The binder, a nanobody, covered a mostly helical face of a STAS domain-containing protein from Succinimonas. That surface combined a hydrophobic patch, a helix bearing basic side chains and neighboring loops with exposed backbone.

Target sequence: MDITITENDTHTLMAVSGRIDAITSPDLDAKFNEYHENARKKAAKLPVVLDLSQAEYISSAGLRSVLKMAKTCNAEKNRLLICGIQPLVYEVFRISGFVSILTIVNTREDALAML

Starting nanobody: DVQLVESGGGSVQAGGSLRLSCAASGRSLRTFAVAWFRQAPGKEREFVVAILQSGDLTSYADSVKGRFTISVDNAKDTVYLQMNSLKPEDTAVYYCAAKDMGPYSDSNEYYWGLGTQVTVSS

Folding the sequences together gives this model.
Amino acid sequence: MDITITENDTHTLMAVSGRIDAITSPDLDAKFNEYHENARKKAAKLPVVLDLSQAEYISSAGLRSVLKMAKTCNAEKNRLLICGIQPLVYEVFRISGFVSILTIVNTREDALAML
Amino acid sequence: DVQLVESGGGSVQAGGSLRLSCAASGRSLRTFAVAWFRQAPGKEREFVVAILQSGDLTSYADSVKGRFTISVDNAKDTVYLQMNSLKPEDTAVYYCAAKDMGPYSDSNEYYWGLGTQVTVSS
Repeated sequence: MDITITENDTHTLMAVSGRIDAITSPDLDAKFNEYHENARKKAAKLPVVLDLSQAEYISSAGLRSVLKMAKTCNAEKNRLLICGIQPLVYEVFRISGFVSILTIVNTREDALAML
Repeated sequence: DVQLVESGGGSVQAGGSLRLSCAASGRSLRTFAVAWFRQAPGKEREFVVAILQSGDLTSYADSVKGRFTISVDNAKDTVYLQMNSLKPEDTAVYYCAAKDMGPYSDSNEYYWGLGTQVTVSS
């Protein structure tokens, strides 16, 4: 699993590739926590765009990490937008029942248009 | 393994209330997402409500928001669904389901109960 963070004046882009499972989700958690702490120290509460277009698999542990990210962003009144979810991965989100509390859009461009 | 047993189904008139129970055995539900699904005759199974205690998260289908409330009694490993202002459209078999959402879970499978019938007459 690879994670790329790109920061700019309007948002932070987190792009994830590969598998988000019990082995790799701790790395996703750590990367988000590191970014979140740095953003708090700078008083920079920019929206986060989580791009999953290259994420080919998610397990229940991976989904829990994404839900935790969403809860953290909501508690700080910061937006989290999730985009590019592949059809098979989306099925995991859909059957979990938590889709309605997430902001999911089709493409990165759609996410950026909502900022 | 988790075994789930639903109860509390029955027949009521429109506007009435029912309370469903889902009792779990075998494992604690603390790290599980617990959900209710329903299936009316000739229709696909549909999502009703889910709760993830470890994340303090609850999600309701739009069709039941404001009428249904999910809750958990961890001492009894039992999940409840309070259904108020019932409509004939709520008539279905209601299934309890549980999914391990623990930090070490790689399973995406739900454990399913056998279901309980809810019938709402006009």

Numbering runs sequentially along each chain, without an antibody scheme. All structures and effects on binding were computed, and none was measured by experiment. The starting nanobody served as the first running best.

## Mutant 1: A50, G102 and S105

A50->M in CDR2 came with G102->I and S105->N in CDR3. A50 had rested against target F98, G102 had grazed target A61, and S105 had hydrogen-bonded to A61, backbone to backbone. The variant showed greatly reduced predicted binding and was dropped. It could not be placed reliably, and no single replacement could be blamed.

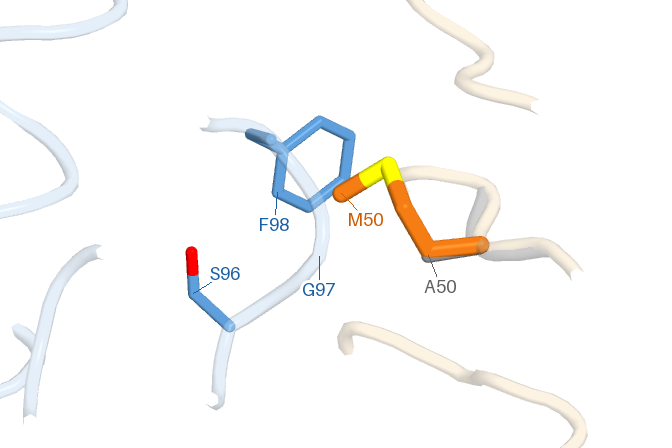
A50->M overlaid on the earlier pose near target S96, G97 and F98, with the old side chain gray, the new one orange and target residues blue. Only one of the repeated predictions is pictured each time, with dashes for its possible hydrogen bonds; the text goes by what most predictions agree on, which may be fewer bonds.

## Mutant 2: G55

G55->K changed a CDR2 glycine whose backbone hydrogen-bonded to target K71. Taken on its own, it appeared to strongly disfavor predicted binding. No dependable complex emerged, perhaps because the lysine brought positive charge toward target R64, K68 and K71.

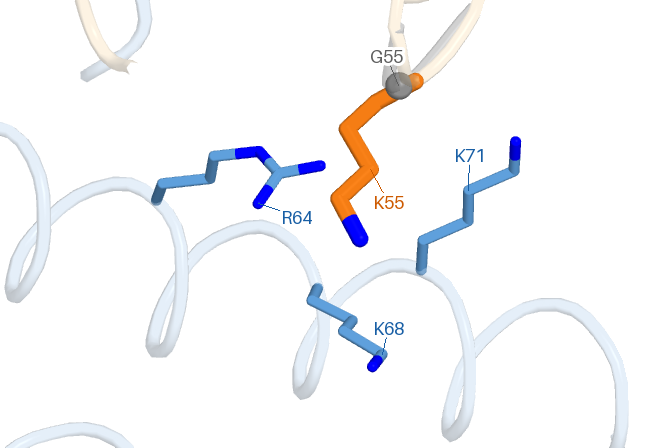
G55->K overlaid on the earlier pose near target R64, K68 and K71.

## Mutant 3: S59, D106 and Y110

This mutant combined S59->M, D106->S and Y110->F. Binder S59, in CDR2, had touched target F98 and hydrogen-bonded to S100 and the G97 backbone. In CDR3, D106 had bonded to target S59 and the A22 backbone, close to the like-charged D21, and Y110 to the target backbone at I95 and S96. The predicted advantage went to the running best, by a wide margin. The pose was uncertain, and losing several polar groups together may have been responsible.

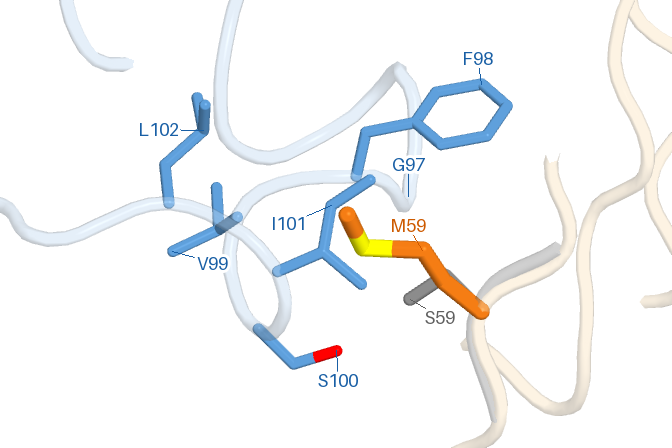
Binder S59->M overlaid on the earlier pose near target G97, F98 and S100.

## Mutant 4: Y110

Y110->K replaced the tyrosine bonded to the backbone of target I95 and S96. The model left this binder less able to bind, with no trustworthy pose. A flexible lysine probably could not hold a hydrogen-bond donor in place as the ring had.

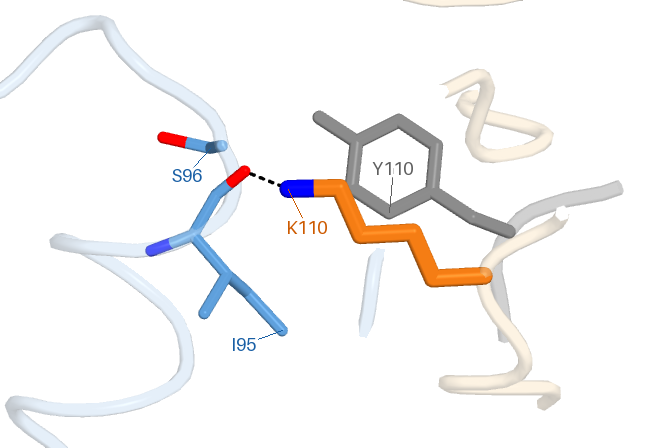
Y110->K beside target I95 and S96.

## Mutant 5: L57, S107 and N108

L57->Y in CDR2 accompanied S107->L and N108->M in CDR3. L57 had nestled against target L67, F98 and I101. The S107 backbone had bonded to target S60, while N108 had bonded to target I58 and S60 and touched S59 and V92. The variant showed much weaker predicted binding. Its placement was unresolved, leaving crowding and lost hydrogen bonds both plausible.

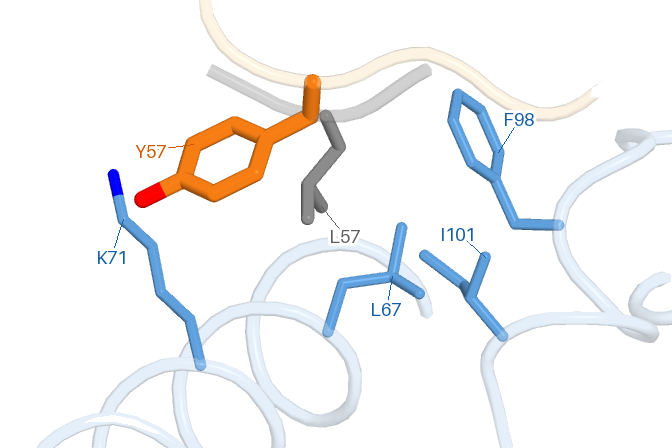
L57->Y overlaid on the earlier pose near target L67, K71, F98 and I101.

## Mutant 6: P103

P103->D replaced a CDR3 proline that only brushed target A22, A61 and R64. By itself, it appeared to disfavor modelled binding. No reliable pose supported a pairing with R64, and the proline may have mattered mainly by stiffening the loop.

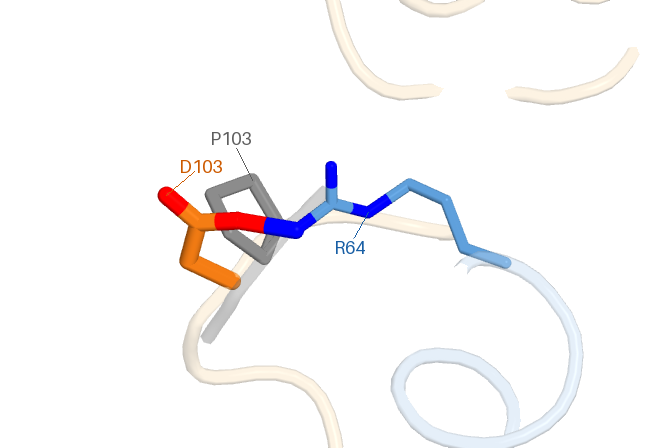
P103->D beside target R64.

## Mutant 7: Y104

Y104->D changed a CDR3 residue in marginal contact with target A22. In predicted binding it roughly tied with the running best, which was retained. The aspartate stayed just as peripheral, and elsewhere binder L57 picked up target K71. The ring apparently contributed little.

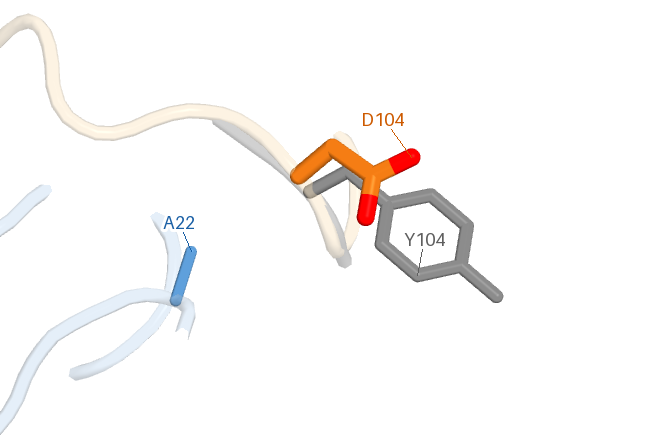
Y104->D beside target A22.

## Mutant 8: L52, M101 and S105

L52->S in CDR2 joined M101->A and S105->D in CDR3. L52 had leaned on target F98, M101 had lain across target S60, L63 and R64, and S105 had bonded to the target A61 backbone. The variant was predicted to be far less able to bind and had no settled pose. Stripping away hydrophobic bulk was a likely cause, though not an isolated one.

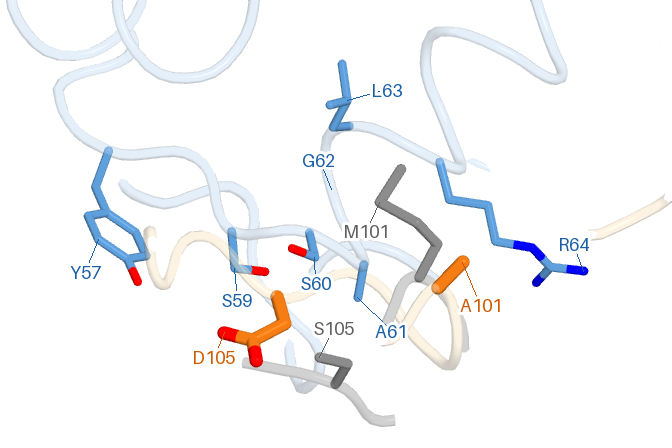
M101->A and S105->D overlaid on the earlier pose near target S60, A61, L63 and R64.

## Mutant 9: T58

T58->A trimmed a CDR2 residue at the fringe of target F98 and I101. The variant showed reduced predicted binding and could not be positioned with confidence. Such faint contacts did not explain the loss.

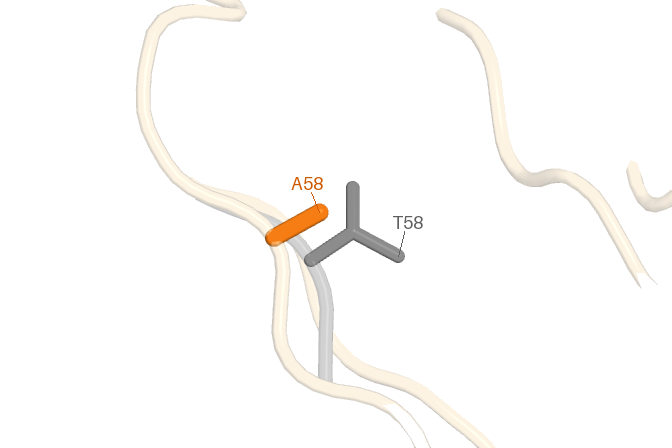
T58->A, with no target residue near enough to draw.

## Mutant 10: M101, S107 and Y110

M101->R, S107->N and Y110->V all fell in CDR3. M101 had covered target S60, L63 and R64, S107 had bonded to target S60, and Y110 to the target backbone at I95 and S96. Together they appeared to strongly disfavor predicted binding. Without a reliable pose, an arginine near target R64 and the missing tyrosine were only suspects.

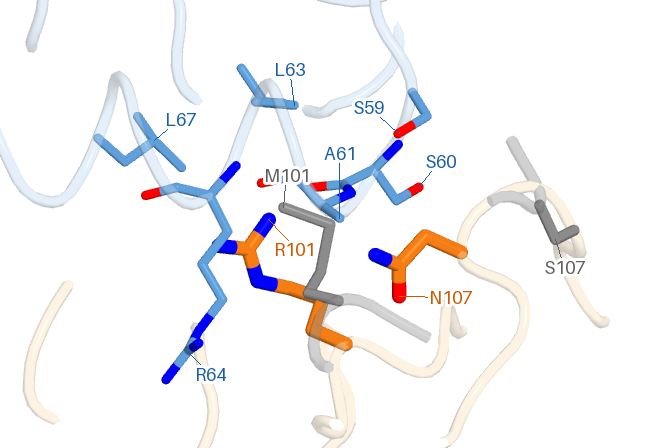
M101->R and S107->N overlaid on the earlier pose near target S60, L63 and R64.

## Mutant 11: D56

D56->E lengthened a CDR2 side chain that scarcely reached target K71. The predicted advantage lay with the running best. The glutamate did form a salt bridge with K71, so the contacts did not account for the result. Exposed ion pairs often repay little of their cost in desolvation and lost flexibility.

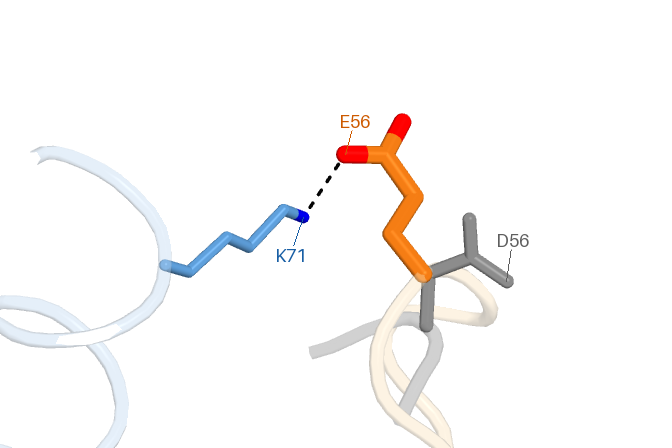
D56->E beside target K71.

## Mutant 12: A50, D106 and Y110

A50->V came with D106->S and Y110->G. A50 had touched target F98, D106 had bonded to target A22 and S59, and Y110 to target I95 and S96. The calculation left this variant much less able to bind, and its pose doubtful. As in mutant 3, the D106 and Y110 hydrogen bonds may have been missed.

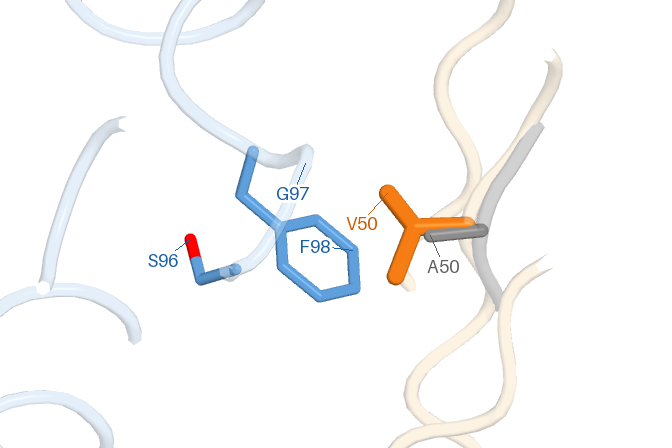
A50->V overlaid on the earlier pose near target S96, G97 and F98.

## Mutant 13: D100, P103 and S107

D100->G, P103->A and S107->D altered CDR3. D100 had skimmed target S60, P103 had skimmed target A22, A61 and R64, and the S107 backbone had bonded to S60. Predicted binding fell sharply, and no convincing complex formed. Adding a glycine while removing a proline may have loosened the loop.

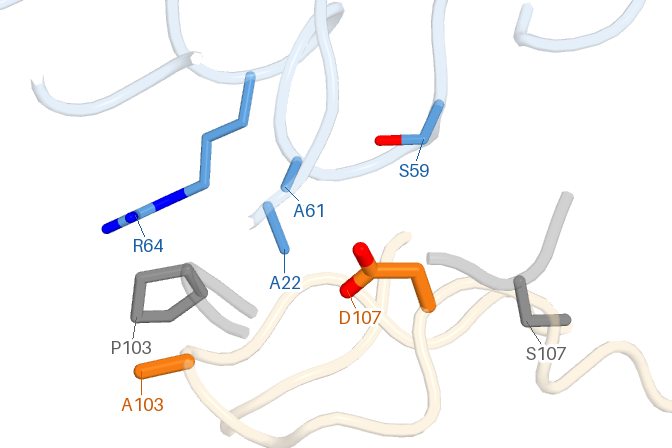
P103->A and S107->D overlaid on the earlier pose near target A22, S59, A61 and R64.

## Mutant 14: S54, D56 and D106

S54->Q and D56->K in CDR2 accompanied D106->Y. S54 and D56 had lightly touched target R64 and K71, respectively, and D106 had bonded to target A22 and S59. The set appeared to weigh heavily against predicted binding, so the starting design remained the running best. The pose was unreliable, but repulsion from target K71 or crowding by the tyrosine could have contributed.

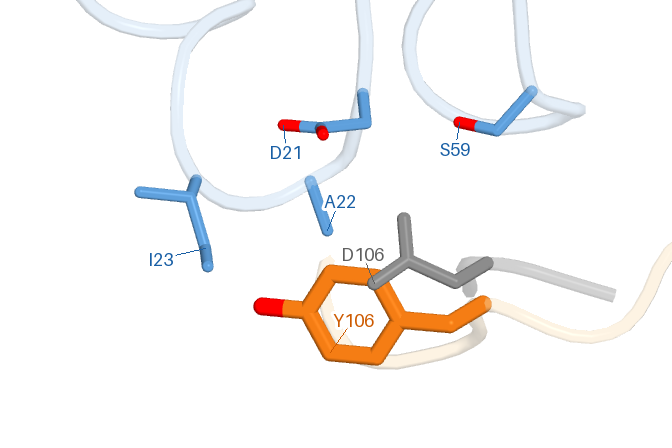
D106->Y overlaid on the earlier pose near target D21, A22, I23 and S59.

## Mutant 15: G55

G55->L returned to the glycine whose backbone bonded to target K71. The predicted advantage went to the variant by a wide margin, and it became the running best. The leucine kept that bond and settled against target R64, L67 and K68. Arginine and lysine have greasy stems, so this site probably welcomed nonpolar bulk while rejecting the positive charge of mutant 2.

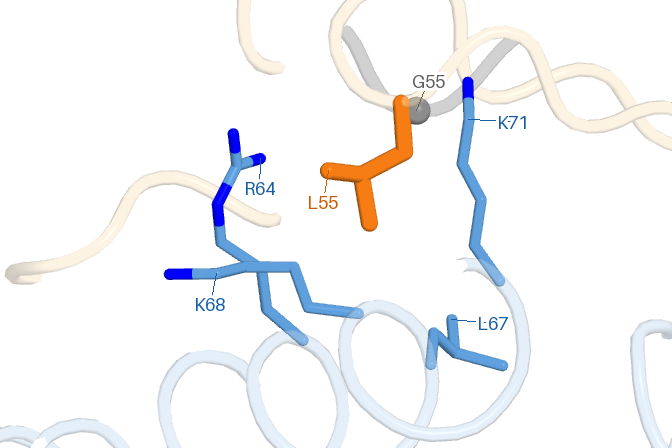
G55->L beside target R64, L67, K68 and K71.

## Mutant 16: A33, S54 and K99

A33->I in CDR1, S54->D in CDR2 and K99->M in CDR3 were added to the L55 design. A33 had grazed target F98, S54 now hydrogen-bonded to target R64, and K99 had loosely bordered target S60, L63, V92 and S96. The variant was predicted to be better able to bind, and all three were carried forward.

I33 pressed against target S96 and F98, D54 formed a salt bridge with target R64, and M99 contacted target S60 and I95. Binder N108 gave up its hydrogen bonds to S60, while D100, S105 and S107 gained bonds there. Fuller packing and better-matched charge probably helped, although no replacement could be credited separately.

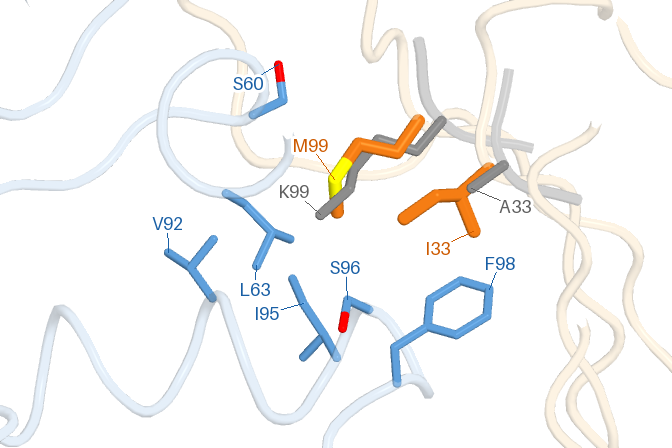
K99->M and A33->I beside target S60, L63, V92, I95, S96 and F98.

## Mutant 17: N108

N108->Q extended a side chain that bonded to the target I58 backbone and touched target S59 and V92. The variant showed improved predicted binding and was kept. Glutamine preserved the I58 bond and V92 contact while trading S59 for target Y57. Elsewhere, the backbones of binder M101 and S105 gained bonds to target R64 and S60, respectively, and D106 lost one to target Y57 but packed against S59. The extra reach may have let CDR3 seat more comfortably.

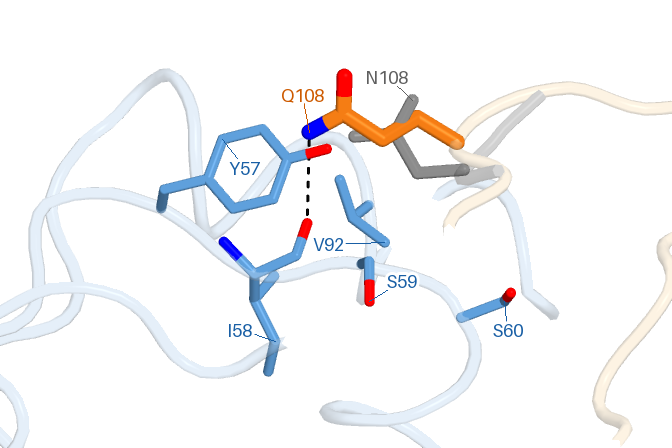
N108->Q beside target Y57, I58, S59, S60 and V92.

## The resulting design

The best design overall carried A33->I, S54->D, G55->L, K99->M and N108->Q. It was predicted to bind far better than the start, with a confidently modelled interface.

Final nanobody: DVQLVESGGGSVQAGGSLRLSCAASGRSLRTFIVAWFRQAPGKEREFVVAILQDLDLTSYADSVKGRFTISVDNAKDTVYLQMNSLKPEDTAVYYCAAMDMGPYSDSQEYYWGLGTQVTVSS

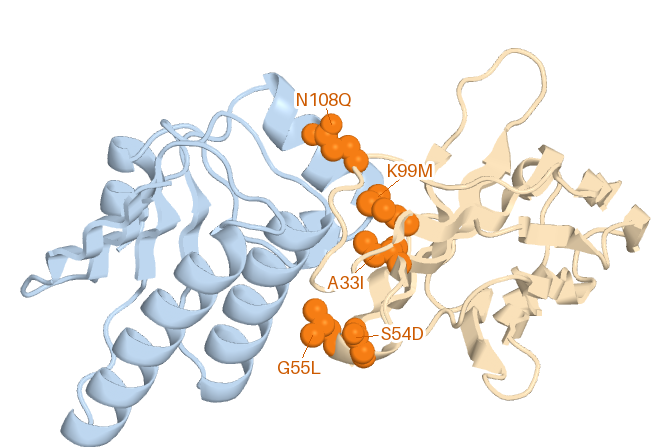
The final complex, with the target pale blue, the binder pale orange and side chains that differ from the start as orange spheres.

## What this target wants

The predictions favored nonpolar cover for target F98 and its surroundings, supplied by binder I33, F47, A50, L52 and L57, with M99 and M101 reaching toward target I95 and L63. Along the basic helix they favored leucine at binder position 55, the largest gain from a single replacement. An acidic residue at 54, facing target R64, belonged to a favored combination.

They also favored polar groups able to meet the target's backbone, notably binder Q108 at I58 and Y110 at I95 and S96. Binder S59 and D106 made similar bonds, but neither was varied alone.

The predictions argued against lysine at binder positions 55 and 110, aspartate at 103, alanine at 58 and glutamate at 56, while 104 tolerated aspartate. Neither a new salt bridge nor a faint original contact guaranteed that a replacement was safe.